Nanobody design against abscisic acid receptor PYL4

Target, abscisic acid receptor PYL4: MPSPLQLQRPTAAPTTTISAAATSSHKQQQQQRCLSMSDALPGYHKRKVGPGQCCSYVVQTIEAPVSVVWAVVRRFDNPQAYKHFVKSCHVVDGDGNNVGTLREVHVISGLPAARSTERLEILDDEHHVLSFRIVGGDHRLCNYRSVTTLHASGTGTGTLVIESYVVDVPAGNTREETCTFVDTIVRCNLQSLAQIAENKARASS

Starting nanobody, numbered sequentially along the chain: QLQLVESGGGLVQAGGSMRLSCAASRNIGSYIMGWHRQAPGKQRELVAKILGGVTSYADSVKGRFTISRDNTKNTVYLQMNSLKVEDTAVYYCAAVALYWLQTYWGQGTQVTVSS

Computed backbone of the complex, before any changes:
Amino acid sequence: MPSPLQLQRPTAAPTTTISAAATSSHKQQQQQRCLSMSDALPGYHKRKVGPGQCCSYVVQTIEAPVSVVWAVVRRFDNPQAYKHFVKSCHVVDGDGNNVGTLREVHVISGLPAARSTERLEILDDEHHVLSFRIVGGDHRLCNYRSVTTLHASGTGTGTLVIESYVVDVPAGNTREETCTFVDTIVRCNLQSLAQIAENKARASS
Amino acid sequence: QLQLVESGGGLVQAGGSMRLSCAASRNIGSYIMGWHRQAPGKQRELVAKILGGVTSYADSVKGRFTISRDNTKNTVYLQMNSLKVEDTAVYYCAAVALYWLQTYWGQGTQVTVSS
Repeated sequence: MPSPLQLQRPTAAPTTTISAAATSSHKQQQQQRCLSMSDALPGYHKRKVGPGQCCSYVVQTIEAPVSVVWAVVRRFDNPQAYKHFVKSCHVVDGDGNNVGTLREVHVISGLPAARSTERLEILDDEHHVLSFRIVGGDHRLCNYRSVTTLHASGTGTGTLVIESYVVDVPAGNTREETCTFVDTIVRCNLQSLAQIAENKARASS
Repeated sequence: QLQLVESGGGLVQAGGSMRLSCAASRNIGSYIMGWHRQAPGKQRELVAKILGGVTSYADSVKGRFTISRDNTKNTVYLQMNSLKVEDTAVYYCAAVALYWLQTYWGQGTQVTVSS
């Protein structure tokens, strides 16, 4: 575990406003966590990160077969099946589970009721890939895009879930604060998914 | 606005234990709750956070500190065991509203660990 405390507080170095010009091609390729993450992860998680954005990923192991986990994850029209802070969801355009479907999600929040309008970007039942993006709503997670992939693990009795995302850093927040916040939500949702899928797998056996 | 009030700080000998409490003015179930600390001359650092059943801790406190919450009392706790002199700091309760990334802070409570 490196202690980046001195790197996190560089009082001597002048800080250039983050821009495309300040992140030259050579250093951009080697310094961003998403580029390093993409080298180690399936290609679906390799994504372009623009200026003023942050990206991260969460990995969750689940003791249930991929088919059991996928049956839950693939339901774009029913995120509340495992996402605890979703109060309700309804499809506002499209047929529910095809690419281009728009859903409106009402979230449980500590502020006035928040809505999120989200579009399904990938639903690949063969390779177990789901991707969506937030296209609108009453919240500060702008231009959020995520990809979730499932992989068989062990002897086929387990699943490895990888969920990555990219999102704009809201005004007044840091990149680290934003990613720490989103990681916490994603991890909470994936732990709920694990419990649900493991319960379903036990009931089927 | 959400108000957070810390209590339970004070003086404790190294090796001792202390529990901090953070009372919220309304329901905390939809916030990421956390404890931060700021030692003299240092930047404020995250100590622990909790959302739902998910907790996380700074490496320096893992195994010694436990964050927990009681939603019926709108209260978050930090149980601190095996305290060290380097745990001396002002401890702040924080709440981050889901999807808004708005952080509310308490006023802080002093913890002093003497050798």

All structures and effects reported here were computed with a structural model and, though plausible, have not been checked by experiment.

1. Leucine in place of Trp100, in the binder's CDR3, gave a much poorer predicted binder, and the starting design remained the parent. Tryptophan had rested against target loop residues Leu111, Asp138 and Arg140. Leucine kept the backbone hydrogen bond to Arg140 but met Pro112, Ala113 and His139 instead. The binder shifted and its CDR1 lost packing on target Ser109 and Gly110, suggesting that the smaller side chain seated it differently.

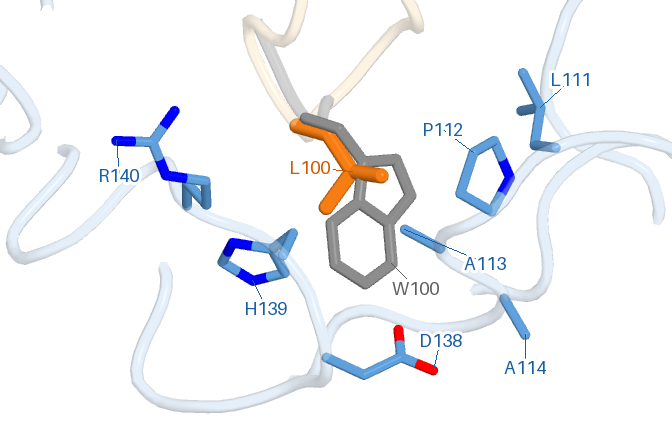
Leucine (orange) in place of Trp100 (gray), with target residues including Leu111, Pro112, His139 and Arg140 in blue. Each close-up shows one of several predicted models, with close polar atoms joined by dashes; a bond that most other predictions lack is treated as absent in the text.

2. Phenylalanine in place of Leu51, in CDR2, was predicted to be strongly deleterious and was dropped. Leucine had nestled among target Phe85 and the helix residues Thr184, Ile185 and Cys188. The variant could not be placed reliably on the target, perhaps because this largely nonpolar site had no room for a rigid ring.

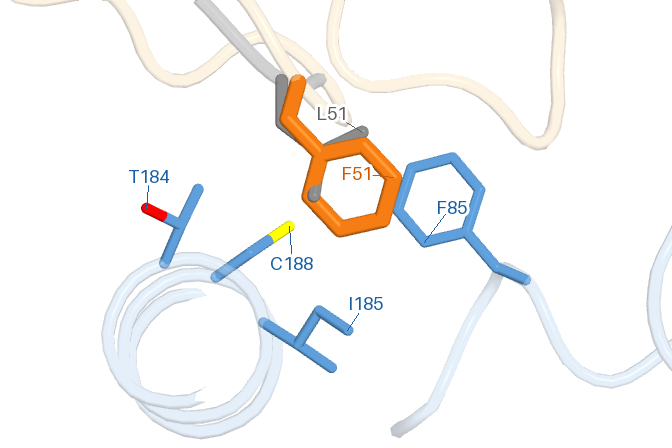
Phenylalanine in place of Leu51, with target Phe85, Thr184, Ile185 and Cys188.

3. With tyrosine in place of Leu51, computed binding went down, and the parent stood. Tyrosine retained target Phe85 but lost leucine's helix contacts, while the binder moved and its Trp100 picked up target Ala114. Both aromatic replacements seemed to fit against the helix less well than leucine.

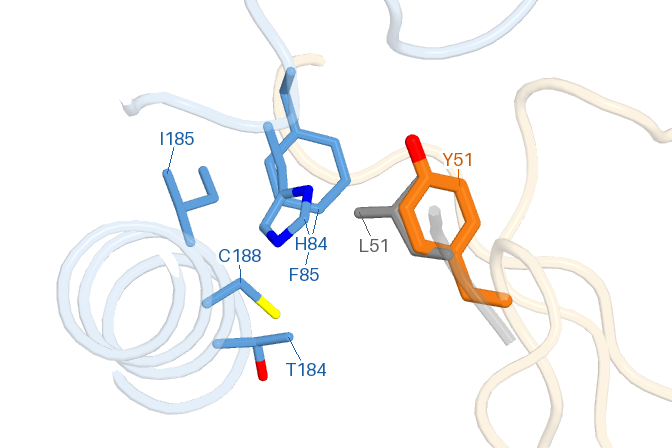
Tyrosine in place of Leu51, with target His84, Phe85, Thr184, Ile185 and Cys188.

4. Glutamate in place of Gly53, in CDR2, was predicted to be beneficial and was carried forward. Like glycine, it only grazed target Gln191, although binder Trp100 gained packing on target Ala114. The local contacts did not explain the improvement; replacing a flexible glycine may have steadied the loop.

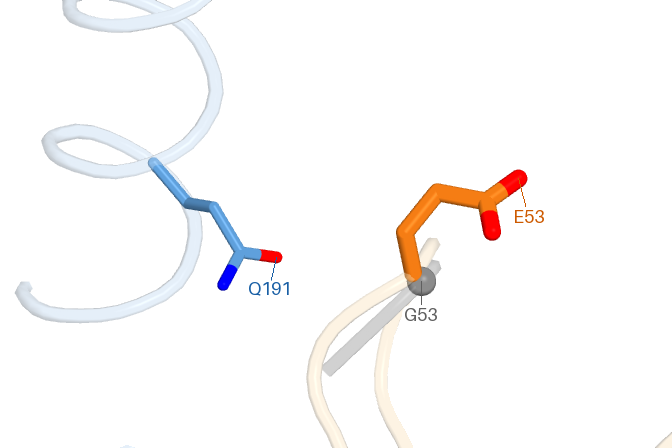
Glutamate in place of Gly53, with target Gln191.

5. Isoleucine in place of Trp100 was expected to reduce affinity greatly and was not kept. It held on to target Leu111 and Arg140 but gave up Ala114, Asp138, His139 and a hydrogen bond to the Pro112 backbone. The binder's Tyr99 also lost target His139. As with leucine, a purely aliphatic side chain appeared ill suited to these partly polar loops.

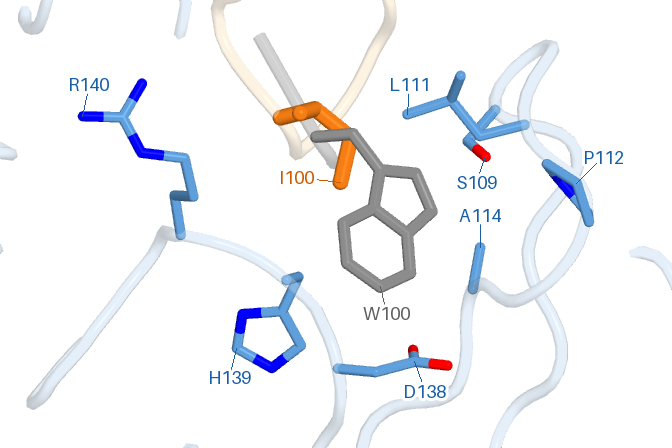
Isoleucine in place of Trp100, with target Leu111, Pro112, Ala114, Asp138, His139 and Arg140.

6. Glutamate in place of Gln102, in CDR3, made a poorer predicted binder than the parent and was set aside. Glutamine had only brushed target Leu111. Glutamate also came near target Arg140, but no salt bridge was seen, and binder Trp100 lost its packing on target Ala114. The added charge apparently earned nothing to offset that loss.

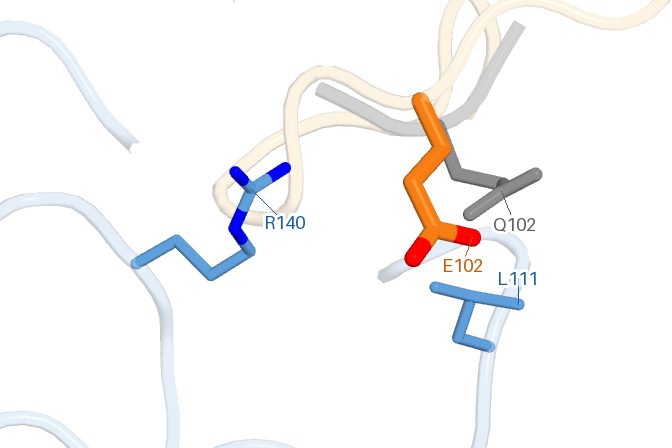
Glutamate in place of Gln102, with target Leu111 and Arg140.

7. Threonine in place of Ile32, in CDR1, sent computed binding sharply down, so isoleucine stayed. It had lain against Phe181 and Thr184 on the target helix, whereas the variant had no dependable binding position. Threonine is also branched at its beta carbon but is smaller and polar, so it probably covered the aromatic ring poorly.

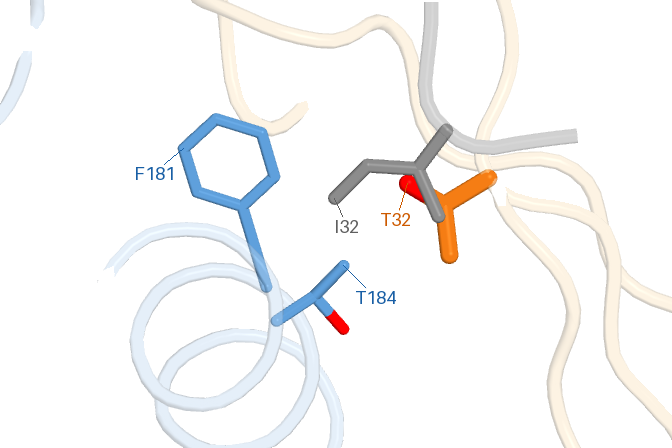
Threonine in place of Ile32, with target Phe181 and Thr184.

8. Isoleucine in place of Tyr99, in CDR3, was predicted to be highly deleterious and was discarded. Tyrosine had contacted target Val107, His139, Leu141 and Ile185, with its backbone hydrogen-bonded to that of Arg140. No trustworthy complex emerged for the variant. Bridging strand, loop and helix probably took more reach than isoleucine offered.

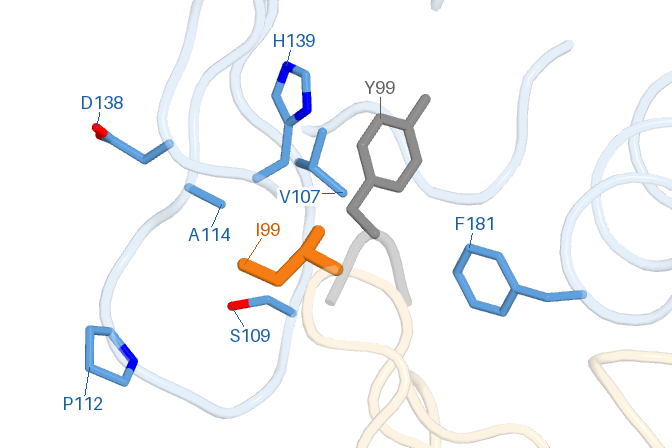
Isoleucine in place of Tyr99, with target residues including Val107, Ala114, His139 and Phe181.

9. Tyrosine in place of Ser30, in CDR1, was expected to reduce affinity, and the parent was retained. Serine had sat against target Ile108 and Ser109; tyrosine kept Ile108 but traded Ser109 for Gly110. A small residue may have let CDR1 lie more snugly along this target loop.

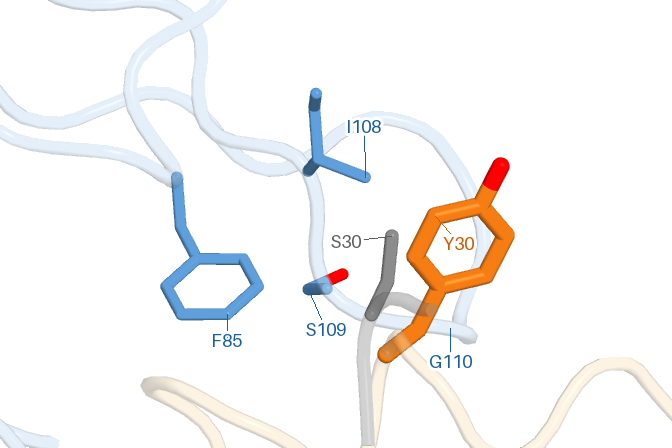
Tyrosine in place of Ser30, with target Phe85, Ile108, Ser109 and Gly110.

10. Tryptophan in place of Gln102 yielded a far poorer predicted binder and went no further. A glancing contact with target Leu111 gave way to an equally faint one with Arg140, and the binder changed position. The large ring seemed to disturb the fit without finding a surface of its own.

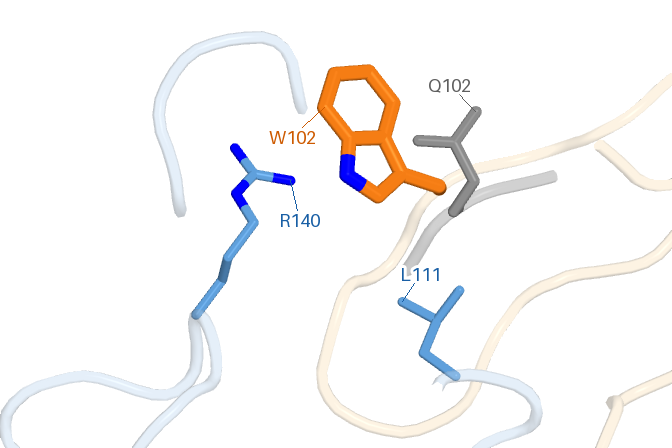
Tryptophan in place of Gln102, with target Leu111 and Arg140.

11. With phenylalanine in place of Leu101, in CDR3, computed binding went up, and the variant became the parent. Leucine had touched target Pro170, Thr178 and Phe181. As the binder resettled, phenylalanine kept these and added Arg140, Leu141 and Val182. The larger ring probably filled the mostly hydrophobic space between the target's loops and helix more completely.

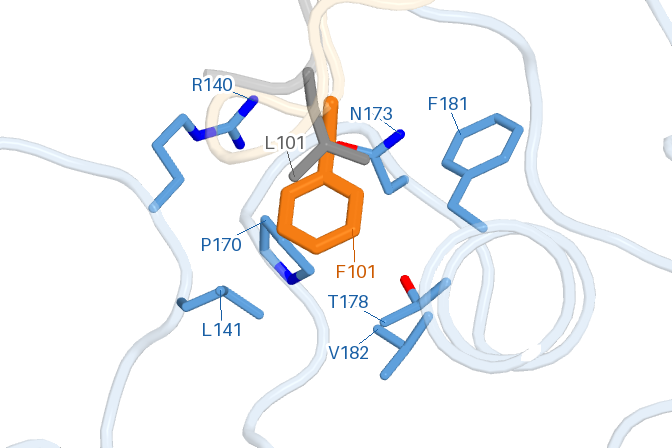
Phenylalanine in place of Leu101, with target Arg140, Leu141, Pro170, Thr178, Phe181 and Val182.

12. Glutamine in place of Trp100 was predicted to be about neutral, and tryptophan stayed. The indole had hydrogen-bonded to the target's Pro112 backbone and packed against Pro112, Ala114, Asp138, His139 and Arg140. Glutamine instead leaned on Leu111 and hydrogen-bonded to the Asp138 backbone, while its own backbone bonded to Arg140. Binder Tyr99 and Phe101 lost some packing. Unlike leucine and isoleucine, glutamine shares tryptophan's ability to donate a side-chain hydrogen bond, which may explain the tolerance, although those rounds had different parents.

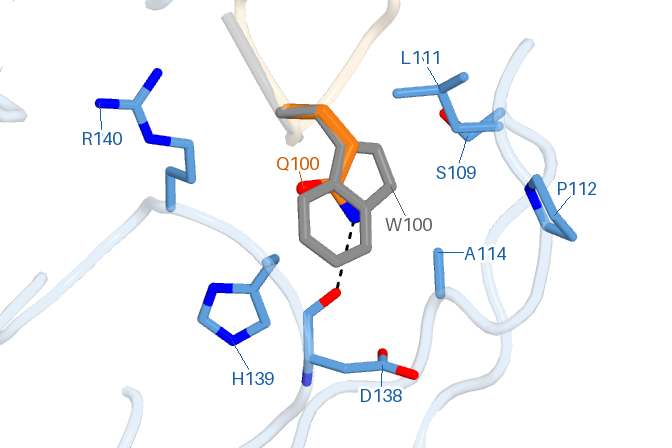
Glutamine in place of Trp100, with target Leu111, Pro112, Ala114, Asp138, His139 and Arg140.

13. Proline in place of Leu98, in CDR3, was expected to reduce affinity substantially and was rejected. It preserved leucine's contacts with target Phe85 and Ile185 but not Ser109. The binder shifted, its Tyr99 losing target His139 and its Trp100 losing target Ala114. Proline's constrained backbone may have distorted the loop carrying these residues.

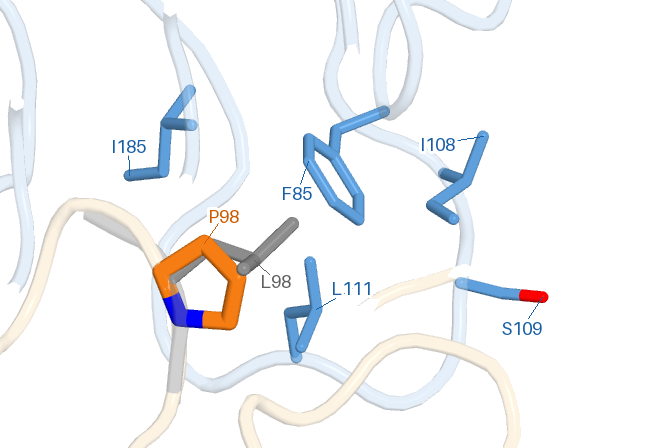
Proline in place of Leu98, with target Phe85, Ile108, Ser109, Leu111 and Ile185.

14. Proline in place of Ser56, in CDR2, produced a much poorer predicted binder, leaving the parent unchanged. Serine had made no consistent contact with the target, yet the variant could not be positioned with any certainty. Contacts did not account for this; proline may have disrupted the nanobody's local fold.

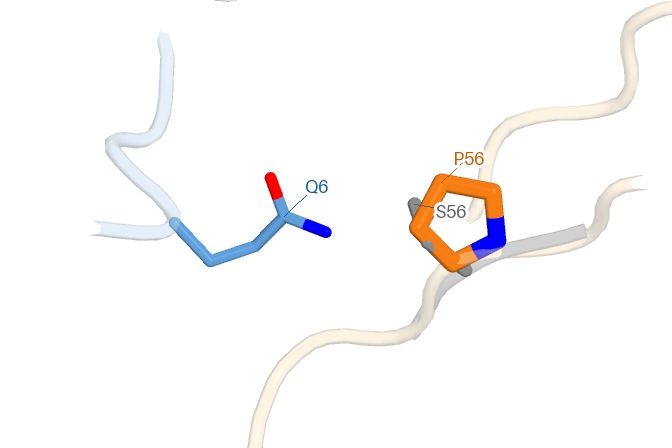
Proline in place of Ser56, with the variant laid onto the parent's pose and target Gln6 drawn.

15. Tyrosine in place of Val54, in CDR2, was expected to enhance affinity, and the change was adopted. Valine had lain on target Arg187, Cys188 and Gln191. With the binder repositioned, tyrosine kept these, reached Thr184 and hydrogen-bonded through its backbone to Gln191. A broad ring with a polar tip plausibly suited this partly polar helix face.

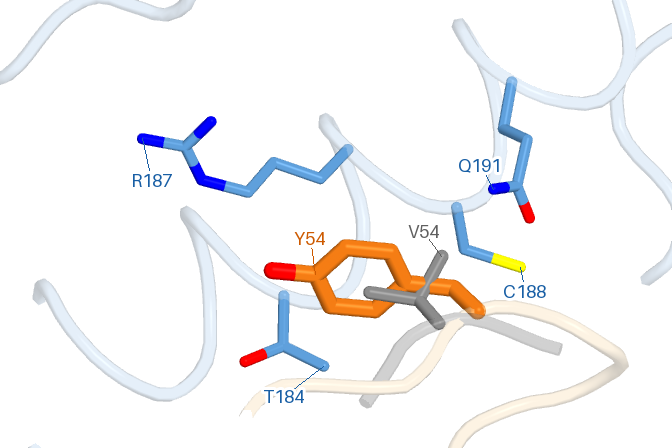
Tyrosine in place of Val54, with target Thr184, Arg187, Cys188 and Gln191.

16. Methionine in place of Ala97, in CDR3, left computed binding about level and was not taken up. It packed against target Leu111, which alanine had scarcely reached, and binder Trp100 gained a backbone hydrogen bond to target Arg140. However, binder Tyr99 and Trp100 both lost target Ala114, and Trp100 lost its bond to the target's Pro112 backbone. Gains and losses appeared to cancel.

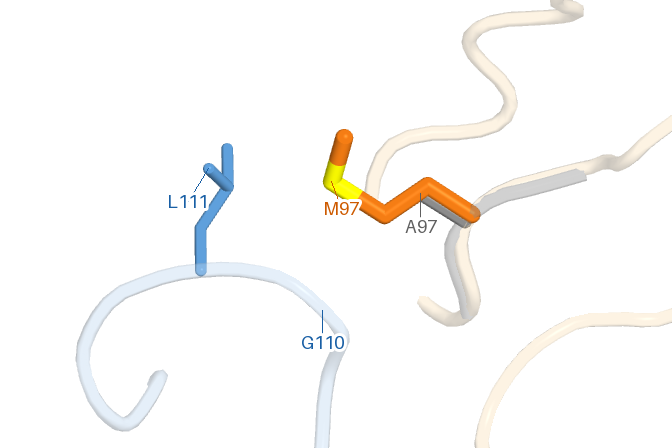
Methionine in place of Ala97, with target Gly110 and Leu111.

17. Proline in place of Val96, in CDR3, was predicted to be severely deleterious, and valine was kept. Valine had rested on target Phe181, while the variant gave no reliable bound arrangement. Lacking a backbone amide hydrogen, proline may have unsettled the base of the loop.

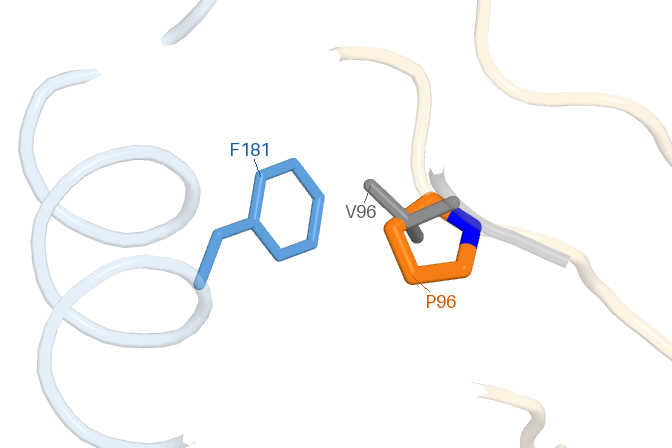
Proline in place of Val96, with the variant laid onto the parent's pose and target Phe181 drawn.

18. With asparagine in place of Leu98, computed binding fell steeply, and the change was dropped. Leucine's packing on target Phe85 and Ile185 vanished, and asparagine merely skimmed Leu111 and Pro112. The binder moved, breaking hydrogen bonds from its Tyr54 to target Gln191 and its Trp100 to target Pro112, and parting its Tyr99 from target Ala114. A polar amide was probably a poor match for this hydrophobic patch.

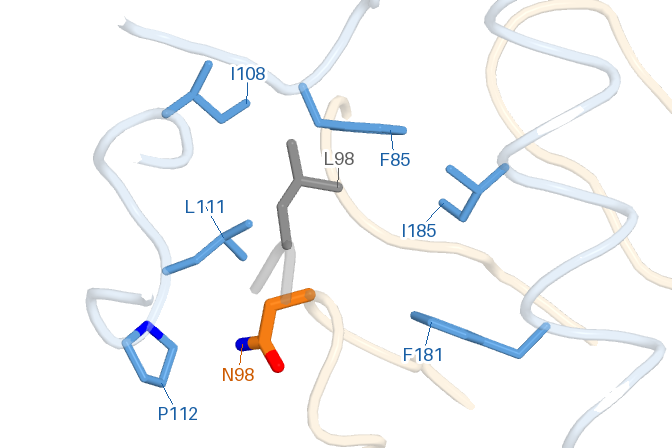
Asparagine in place of Leu98, with target residues including Phe85, Leu111, Pro112 and Ile185.

The best design carried glutamate in place of Gly53, tyrosine in place of Val54 and phenylalanine in place of Leu101. It was a far better predicted binder than the start, and its interface was modelled with confidence.

Final design: QLQLVESGGGLVQAGGSMRLSCAASRNIGSYIMGWHRQAPGKQRELVAKILGEYTSYADSVKGRFTISRDNTKNTVYLQMNSLKVEDTAVYYCAAVALYWFQTYWGQGTQVTVSS

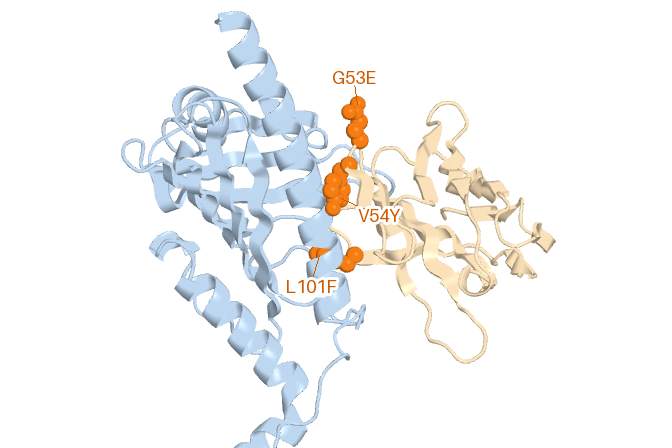
The whole final complex, with the target pale blue, the binder pale orange and the changed side chains Glu53, Tyr54 and Phe101 as orange spheres.

Against PYL4, the predictions favored aliphatic side chains at binder positions 32, 51, 96 and 98, covering target Phe85 and the helix face from Phe181 to Cys188. They favored aromatics where reach seemed useful: binder Tyr54 along that helix, Tyr99 against target Val107, His139 and Leu141, and Phe101 between the target's loops and helix. Binder position 100 did best with a hydrogen-bond donor, tryptophan or glutamine. Serine was preferred to tyrosine at 30, and glutamate to glycine at 53, the latter for unclear reasons. The predictions disfavored aromatic rings at 51, aliphatic residues at 99 and 100, polar residues at 32 and 98, glutamate or tryptophan at 102, and proline at 56, 96 and 98.